# Fitting a helical minibinder to a ParB family protein

The site on this bacterial ParB/RepB/Spo0J family partition protein mixes nonpolar side chains with charged ones and a polar loop. A binder has to cover the greasy surface without stripping water from polar groups that it cannot pair. All structures and outcomes here were computed, and none came from an assay.

Target sequence: MTNISINKLHEFRDHPYQVLDNDEMNNLITSVQQQGIMTPLIVRPLEGTIDEYEIISGHRRFRAAQKAGLTEVPAFIRPVSRDEAAIMVVDSNLHREHLLPSEKAFAYKLKAEALKHQGQRTDLTSGQFVPKSDDNRATAFIGEQSGESYKTVQRYIRLTNLIPELLNMMDEGKIAFSVGVELSYLSPEIQRDLYAIIERDDHTPSYSQAYRLHKAFNSCSMTKEGLELVMSEEKANQRETLKIPMDKVRKYAPRATDNQLEDFVLKACDYYQRYLKRQRDRER

Starting binder: SRAAFYRRVVEEYLRIITIVNRARSGLARGERVRLPERFWRDARRVIRMLLRAIRQIQRDGRLSRRDRQILRIQERALRRLLELLAELERMIQ

In silico complex, binder last:
């Protein structure tokens, strides 16, 4: 175990897991200020340096140490390659409950790429024939460890081709996994145009729509008119909605549950309509 | 039903644009692309029929704002598809 200067530590490039600045992080900062870092980080030496390191485990503790004003952190140094480190980074959190779809997608991508690089390097040094199924082998290995089929792993990796806005919608549960996979085949330009329509109309595509968009447009430039046409199809299932901030409504019914708030609003509108009718009748 | 009509417009559009996009992709790769004479005739006939139906529905003064929006979107898409068909025909000839 070694104390390493914070200015000599670097986050793992393409680290797939979010480090949120939430209440849990604030509590961690306070704990680090009072007690220091109790669990050492795991780091590896950076190539081409004598005293700089890349973090394998402890990105949250690193962030907290920075915000707490520490100058050093305790760490275990692991002399591993970047590909080995990438696998360790992924595996340290892959079994964590409540992984976001985006985190899982980038974790699988990082691990699959590292496994492919290890296989390619071994084949080059041995001079042996490289099998055509190296991609399938990496995803099959990941699937076996994760309890998922290799096709599911491939579909997660496919999601990394979504623009950040659509990925975020998936993380929020607004776009289904299978829908996101189909949309991931669209160019970023088409995905941006689609996102604008979703935001304008507050209506996400169905799997059927996403699949048909994929099949119609994956190989060619998208026309904006075609995208509008396909997206207009689902509006029959959801008519216009009015969005009102919950806090503005809740002040009139502070003890109402979320379900009761909708009913409250509808009753209030009915009452007000009757009030306006009485006012018109009075003015006759 | 009007919902069935809207679905039919989308399905016919997607059937035709898929063929157009595959043909354009082949031309971009330097392939010789040929489409049957019946394709050009039948595609244009269907599109024009749908456009006529859209215009007839638009004459109905009792359309909701949502229905007017959907019909405008469908009309624009079908007209653009006719342009794409004409462009593709010139590229092949």

The 93-residue minibinder met the site with its first and third helices. Below, residues numbered above 200 belong to the target, and all others to the binder.

## Trial 1

Leu14, on the first helix, lay against target Arg212 and Val230. Changing Leu14 to Gln gave a large predicted loss, and no reliable bound pose emerged. Glutamine is similar in size, so the likely cost was placing a polar amide where a hydrocarbon had been.

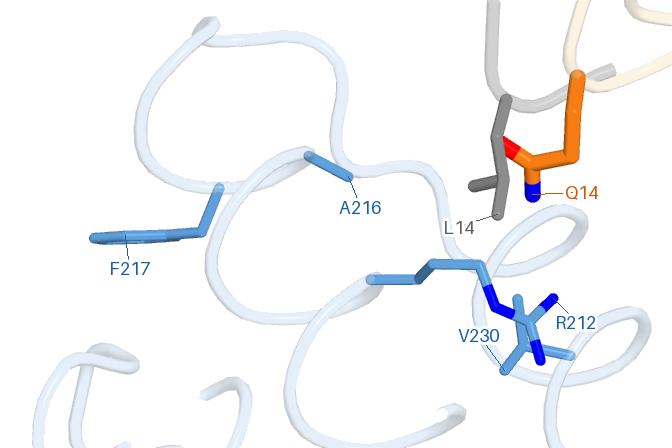
Leu14 to Gln near Arg212, Ala216, Phe217 and Val230, with the old side chain gray, the new one orange and target residues blue. Dashes in these pictures mark polar contacts in a single prediction; only those that persist from model to model count as bonds in the text.

## Trial 2

Arg7 to Asp was paired with Arg65 to Gln. Arg7 had only grazed target Glu233, and Arg65 had no lasting contact. The variant ranked about level with the start and was not kept. Neither new residue engaged the target, suggesting that these charges mattered little.

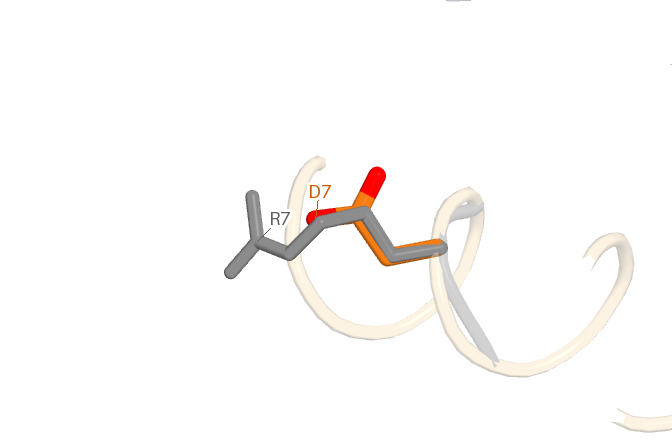
Arg7 to Asp, with the old binder laid onto the new pose and no target residue close enough to draw.

## Trial 3

Gln74, on the third helix, rested on target Leu229. Changing Gln74 to Val made a poorer predicted binder. Valine still touched Leu229, but neighboring Ile73 no longer did. A short side chain that branches near the backbone may fit this spot less well, despite being nonpolar.

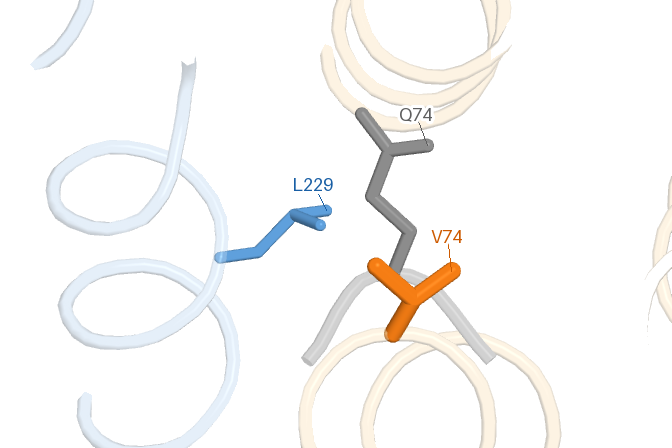
Gln74 to Val beside target Leu229.

## Trial 4

Val10 to Ile came with Arg66 to Pro. Val10 had contacted target Leu229 and Glu233, while Arg66 skimmed Ser232 and Glu234. The pair ranked far worse than the start and could not be placed with confidence. Isoleucine may have crowded the interface, or proline may have distorted the third helix.

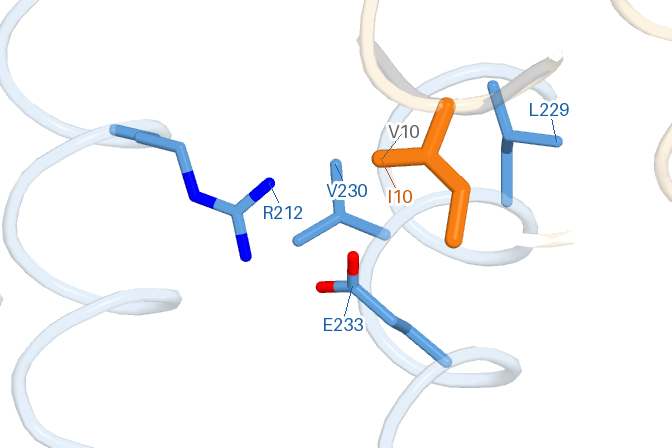
Val10 to Ile, laid onto the earlier pose, near target Arg212, Leu229, Val230 and Glu233.

## Trial 5

Leu14 to Lys altered the residue touching target Arg212 and Val230, and Arg80 to Gln the one touching Glu225. The calculation strongly disfavored the pair and found no dependable pose. A lysine close to Arg212 would plausibly be repelled, although removing the arginine beside Glu225 could also have contributed.

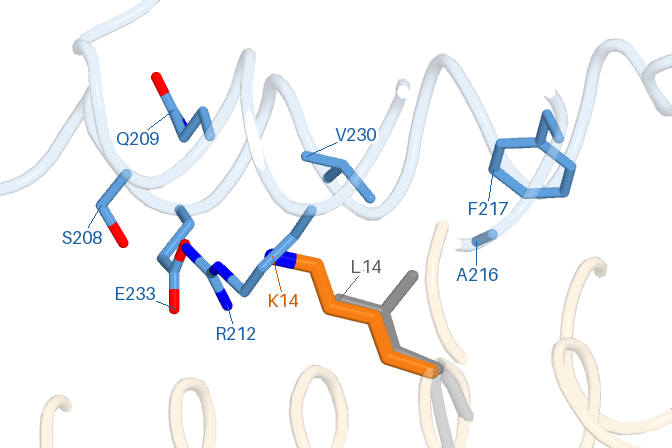
Leu14 to Lys, laid onto the earlier pose, near target Arg212, Ala216, Val230 and Glu233.

## Trial 6

Leu14 to Phe and Gln74 to Trp put aromatic rings where leucine had met target Arg212 and Val230 and glutamine had met Leu229. The variant ranked worse than the start. In a shifted pose, Phe14 touched Ala216, Gly226 and Val230, while Trp74 lay on Leu229 and hydrogen-bonded to Ser232. Thr18 and Asn21 gained hydrogen bonds to the target's loop, but Ile73 left Leu229. The added bulk may have cost more than the new bonds returned.

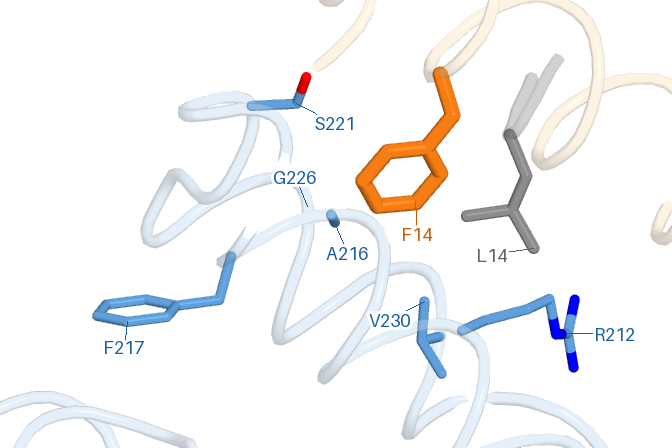
Leu14 to Phe among target Arg212, Ala216, Gly226 and Val230.

## Trial 7

Thr18 to Gly removed a first-helix side chain that had just brushed target Lys215 and Ala216. This was a predicted gain and became the best design so far. The binder shifted, leaving Gly18 lightly against loop residues Ser219, Cys220 and Ser221. Leu14 traded Arg212 and Val230 for Ala216, and its backbone hydrogen-bonded to Ser221. Tyr13 reached Glu225, while Ile73 left Ser232. Glycine usually destabilizes a helix, but here it probably made room for the loop.

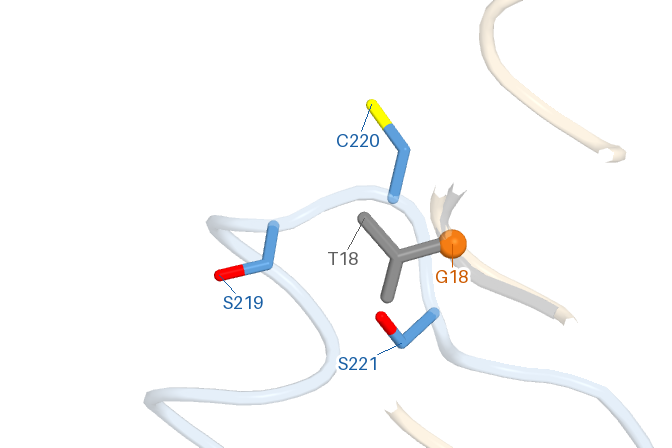
Thr18 to Gly by target Ser219, Cys220 and Ser221, with the old binder laid onto the new pose.

## Trial 8

With Gly18 carried forward, Tyr6 to Met was combined with Ala77 to Arg. Tyr6 had scarcely reached target Glu233, whereas Ala77 sat against Glu225 and Leu229. The result was a much poorer predicted binder with no trustworthy pose. Arginine may not fit the space that alanine occupied, though its effect was not isolated.

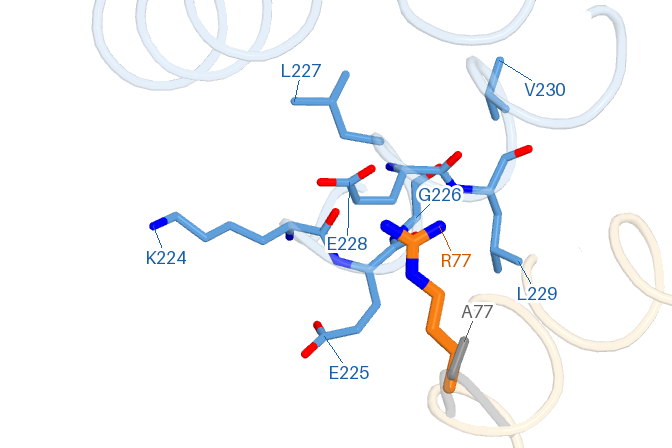
Ala77 to Arg, laid onto the earlier pose, near target Glu225, Glu228 and Leu229.

## Trial 9

Arg80 now made only glancing contact with target Glu225. Changing Arg80 to Tyr ranked far worse than the best design so far. Tyrosine also grazed Glu225, but Tyr13 and Ala77 lost that residue, while Val10 gained Val230 and Arg66 gained Lys235. These contacts hardly explain so large a loss. Arginine's attraction to the glutamate, which needs no tight packing, may have mattered.

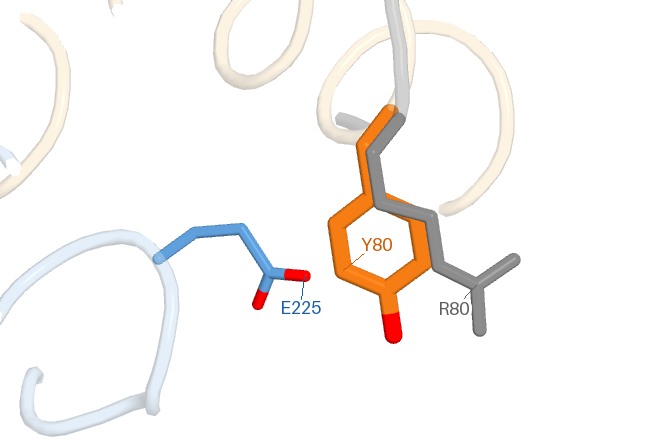
Arg80 to Tyr beside target Glu225.

## Trial 10

Gln69 to Lys added a charge at a third-helix position with no persistent target contact. The ranking was essentially unchanged, and Gln69 stayed. Lysine formed a salt bridge with target Asp201, but the cost of drawing both charges away from water may have cancelled the attraction.

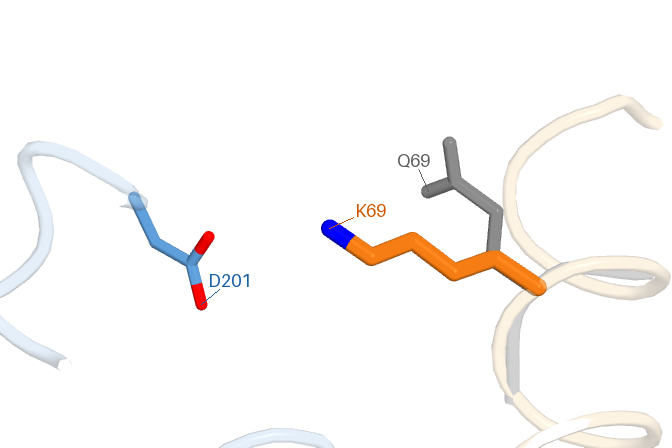
Gln69 to Lys with target Asp201.

## Trial 11

Ala77 to Leu and Arg80 to Val were made together. Ala77 had rested on target Glu225 and Leu229, with Arg80 at the fringe of Glu225. The predicted loss was large, and the pose was uncertain. Crowding at position 77 and loss of charge at position 80 would each agree with earlier trials.

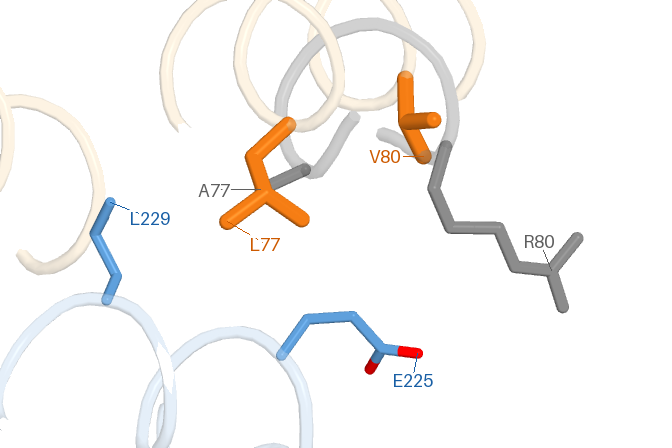
Ala77 to Leu and Arg80 to Val near target Glu225 and Leu229.

## Trial 12

Val10 to Ala accompanied Arg66 to Asn. Val10 had touched target Leu229, and Arg66 had brushed Lys235, Gln238, Arg239 and Glu240. The calculation favored the pair, and both changes joined Gly18 in the best design so far.

Ala10 contacted Leu229 and Glu233, while Asn66 lay against Lys235 and hydrogen-bonded to its backbone. Glu11 gained a salt bridge with Arg212 and Ile70 reached Lys235, although Arg22 stopped packing against Cys220 and Ile73 against Leu229. Shorter side chains may have let the helices settle closer, but neither change can be credited alone.

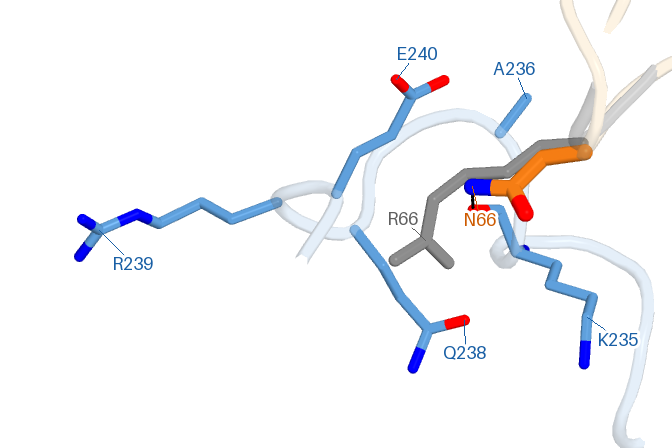
Arg66 to Asn near target Lys235, Ala236, Gln238, Arg239 and Glu240.

## Trial 13

Tyr13 to His was paired with Ile70 to Phe. Tyr13 had hydrogen-bonded to target Thr223 and covered Glu225, Gly226 and Leu229, while Ile70 touched Lys235 and Ala236. The variant ranked far worse and had no convincing pose. The shorter histidine may have failed to supply both the packing and the hydrogen bond, though Phe70 could share the blame.

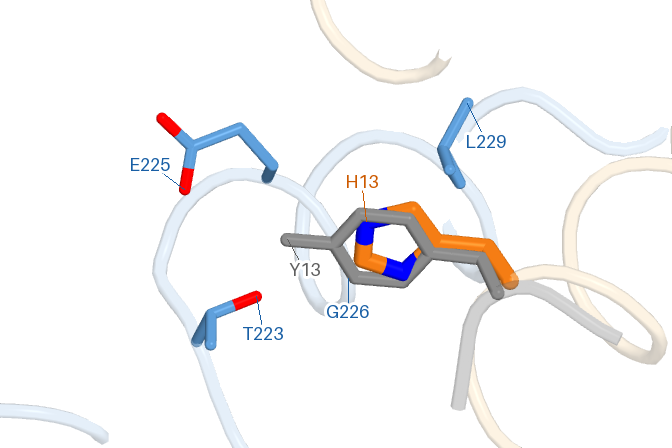
Tyr13 to His near target Thr223, Glu225, Gly226 and Leu229.

## Trial 14

Ile70 to Phe was then made alone, at the contact with target Lys235 and Ala236. It ranked worse than the best design so far. The ring met Leu229, Ser232 and Ala236, but Asn66 lost its hold on Lys235 and Glu11 its packing against Arg212, perhaps because the ring wedged the surfaces apart. The greater loss in trial 13 suggests that His13 had carried its own cost.

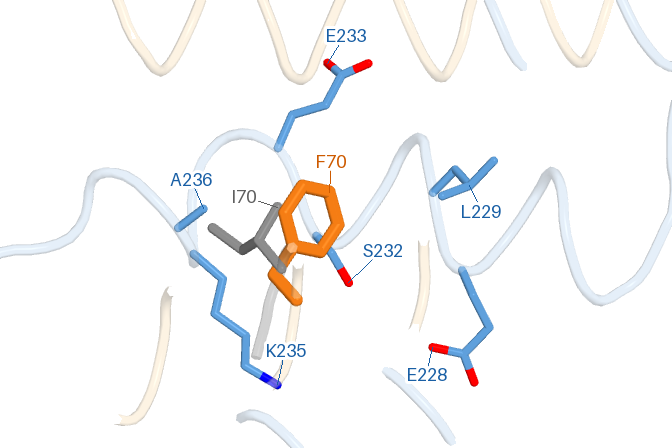
Ile70 to Phe among target Leu229, Ser232, Lys235 and Ala236.

## Trial 15

Leu14 to Phe was tried by itself, with leucine now against target Ala216 and Ser221. The change was about neutral in the calculation and was not kept. Phenylalanine preserved those contacts and the backbone hydrogen bond to Ser221, and added Gly226 and Val230. Ile73 regained Leu229, but Arg7, Ala10 and Glu11 lost packing. These effects seemingly balanced, consistent with a position that accepts more than one nonpolar shape.

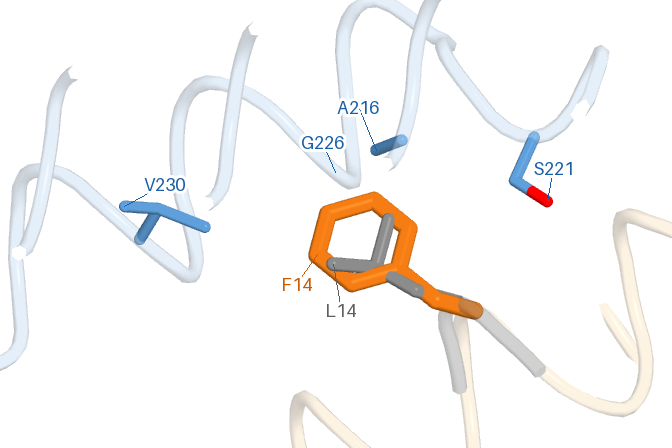
Leu14 to Phe near target Ala216, Ser221, Gly226 and Val230.

## Trial 16

Tyr13 to Ser came with Gly18 to Thr. Tyr13 had spanned target Thr223, Glu225, Gly226 and Leu229, and Gly18 had skirted the loop from Ser219 to Ser221. This was a far poorer predicted binder, without a reliable pose. Restoring threonine reversed an earlier favorable change, and losing the aromatic ring probably added to the cost.

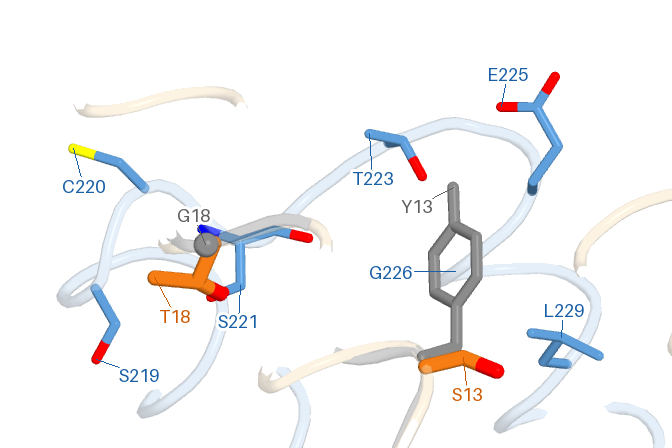
Tyr13 to Ser and Gly18 to Thr, laid onto the earlier pose, near target Cys220, Ser221, Thr223 and Leu229.

## Trial 17

Tyr13 to Asn was combined with Arg22 to Ile. Tyr13 had the contacts just described, and Arg22 had hydrogen-bonded to the backbone of target Ser219. The pair was heavily disfavored by the calculation. Asn13 kept only Leu229, Ile22 made no stable contact, and Glu11 no longer packed against Arg212. Each change removed a hydrogen bond to the loop, so both may have contributed.

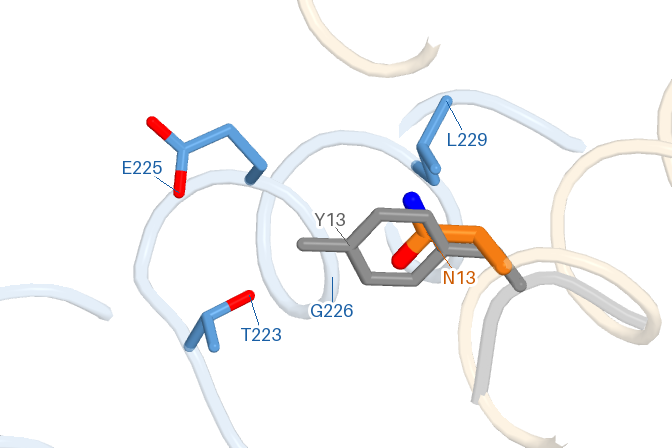
Tyr13 to Asn near target Thr223, Glu225, Gly226 and Leu229.

## What this target wants from a binder

The best design overall came from trial 12. It carried Val10 to Ala, Thr18 to Gly and Arg66 to Asn, ranked better than the start, and had a confidently predicted interface.

Final binder: SRAAFYRRVAEEYLRIIGIVNRARSGLARGERVRLPERFWRDARRVIRMLLRAIRQIQRDGRLSRNDRQILRIQERALRRLLELLAELERMIQ

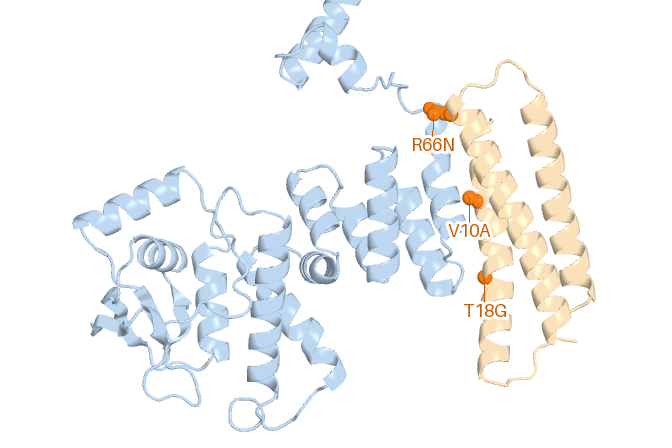
The final complex, with the target pale blue, the binder pale orange and the side chains that differ from the start as orange spheres.

On the binder's first helix, the predictions favor tyrosine at 13, bridging target Thr223 and Leu229, a nonpolar leucine or phenylalanine at 14, and glycine at 18 beside the loop. Around this center, Asn21 and Arg22 bonded to the loop's backbone, and Glu11 paired with target Arg212.

On the third helix, they favor isoleucine over phenylalanine at 70, glutamine over valine at 74, and arginine at 80 near target Glu225. Asparagine at 66 and alanine at 10 were favored as a pair.

The predictions argue against polar side chains at 14 and, less firmly because those changes came in pairs, against shortening Tyr13, enlarging Ala77 or placing proline at 66. Overall, they favor a close fit around target Leu229 and the neighboring loop over added bulk.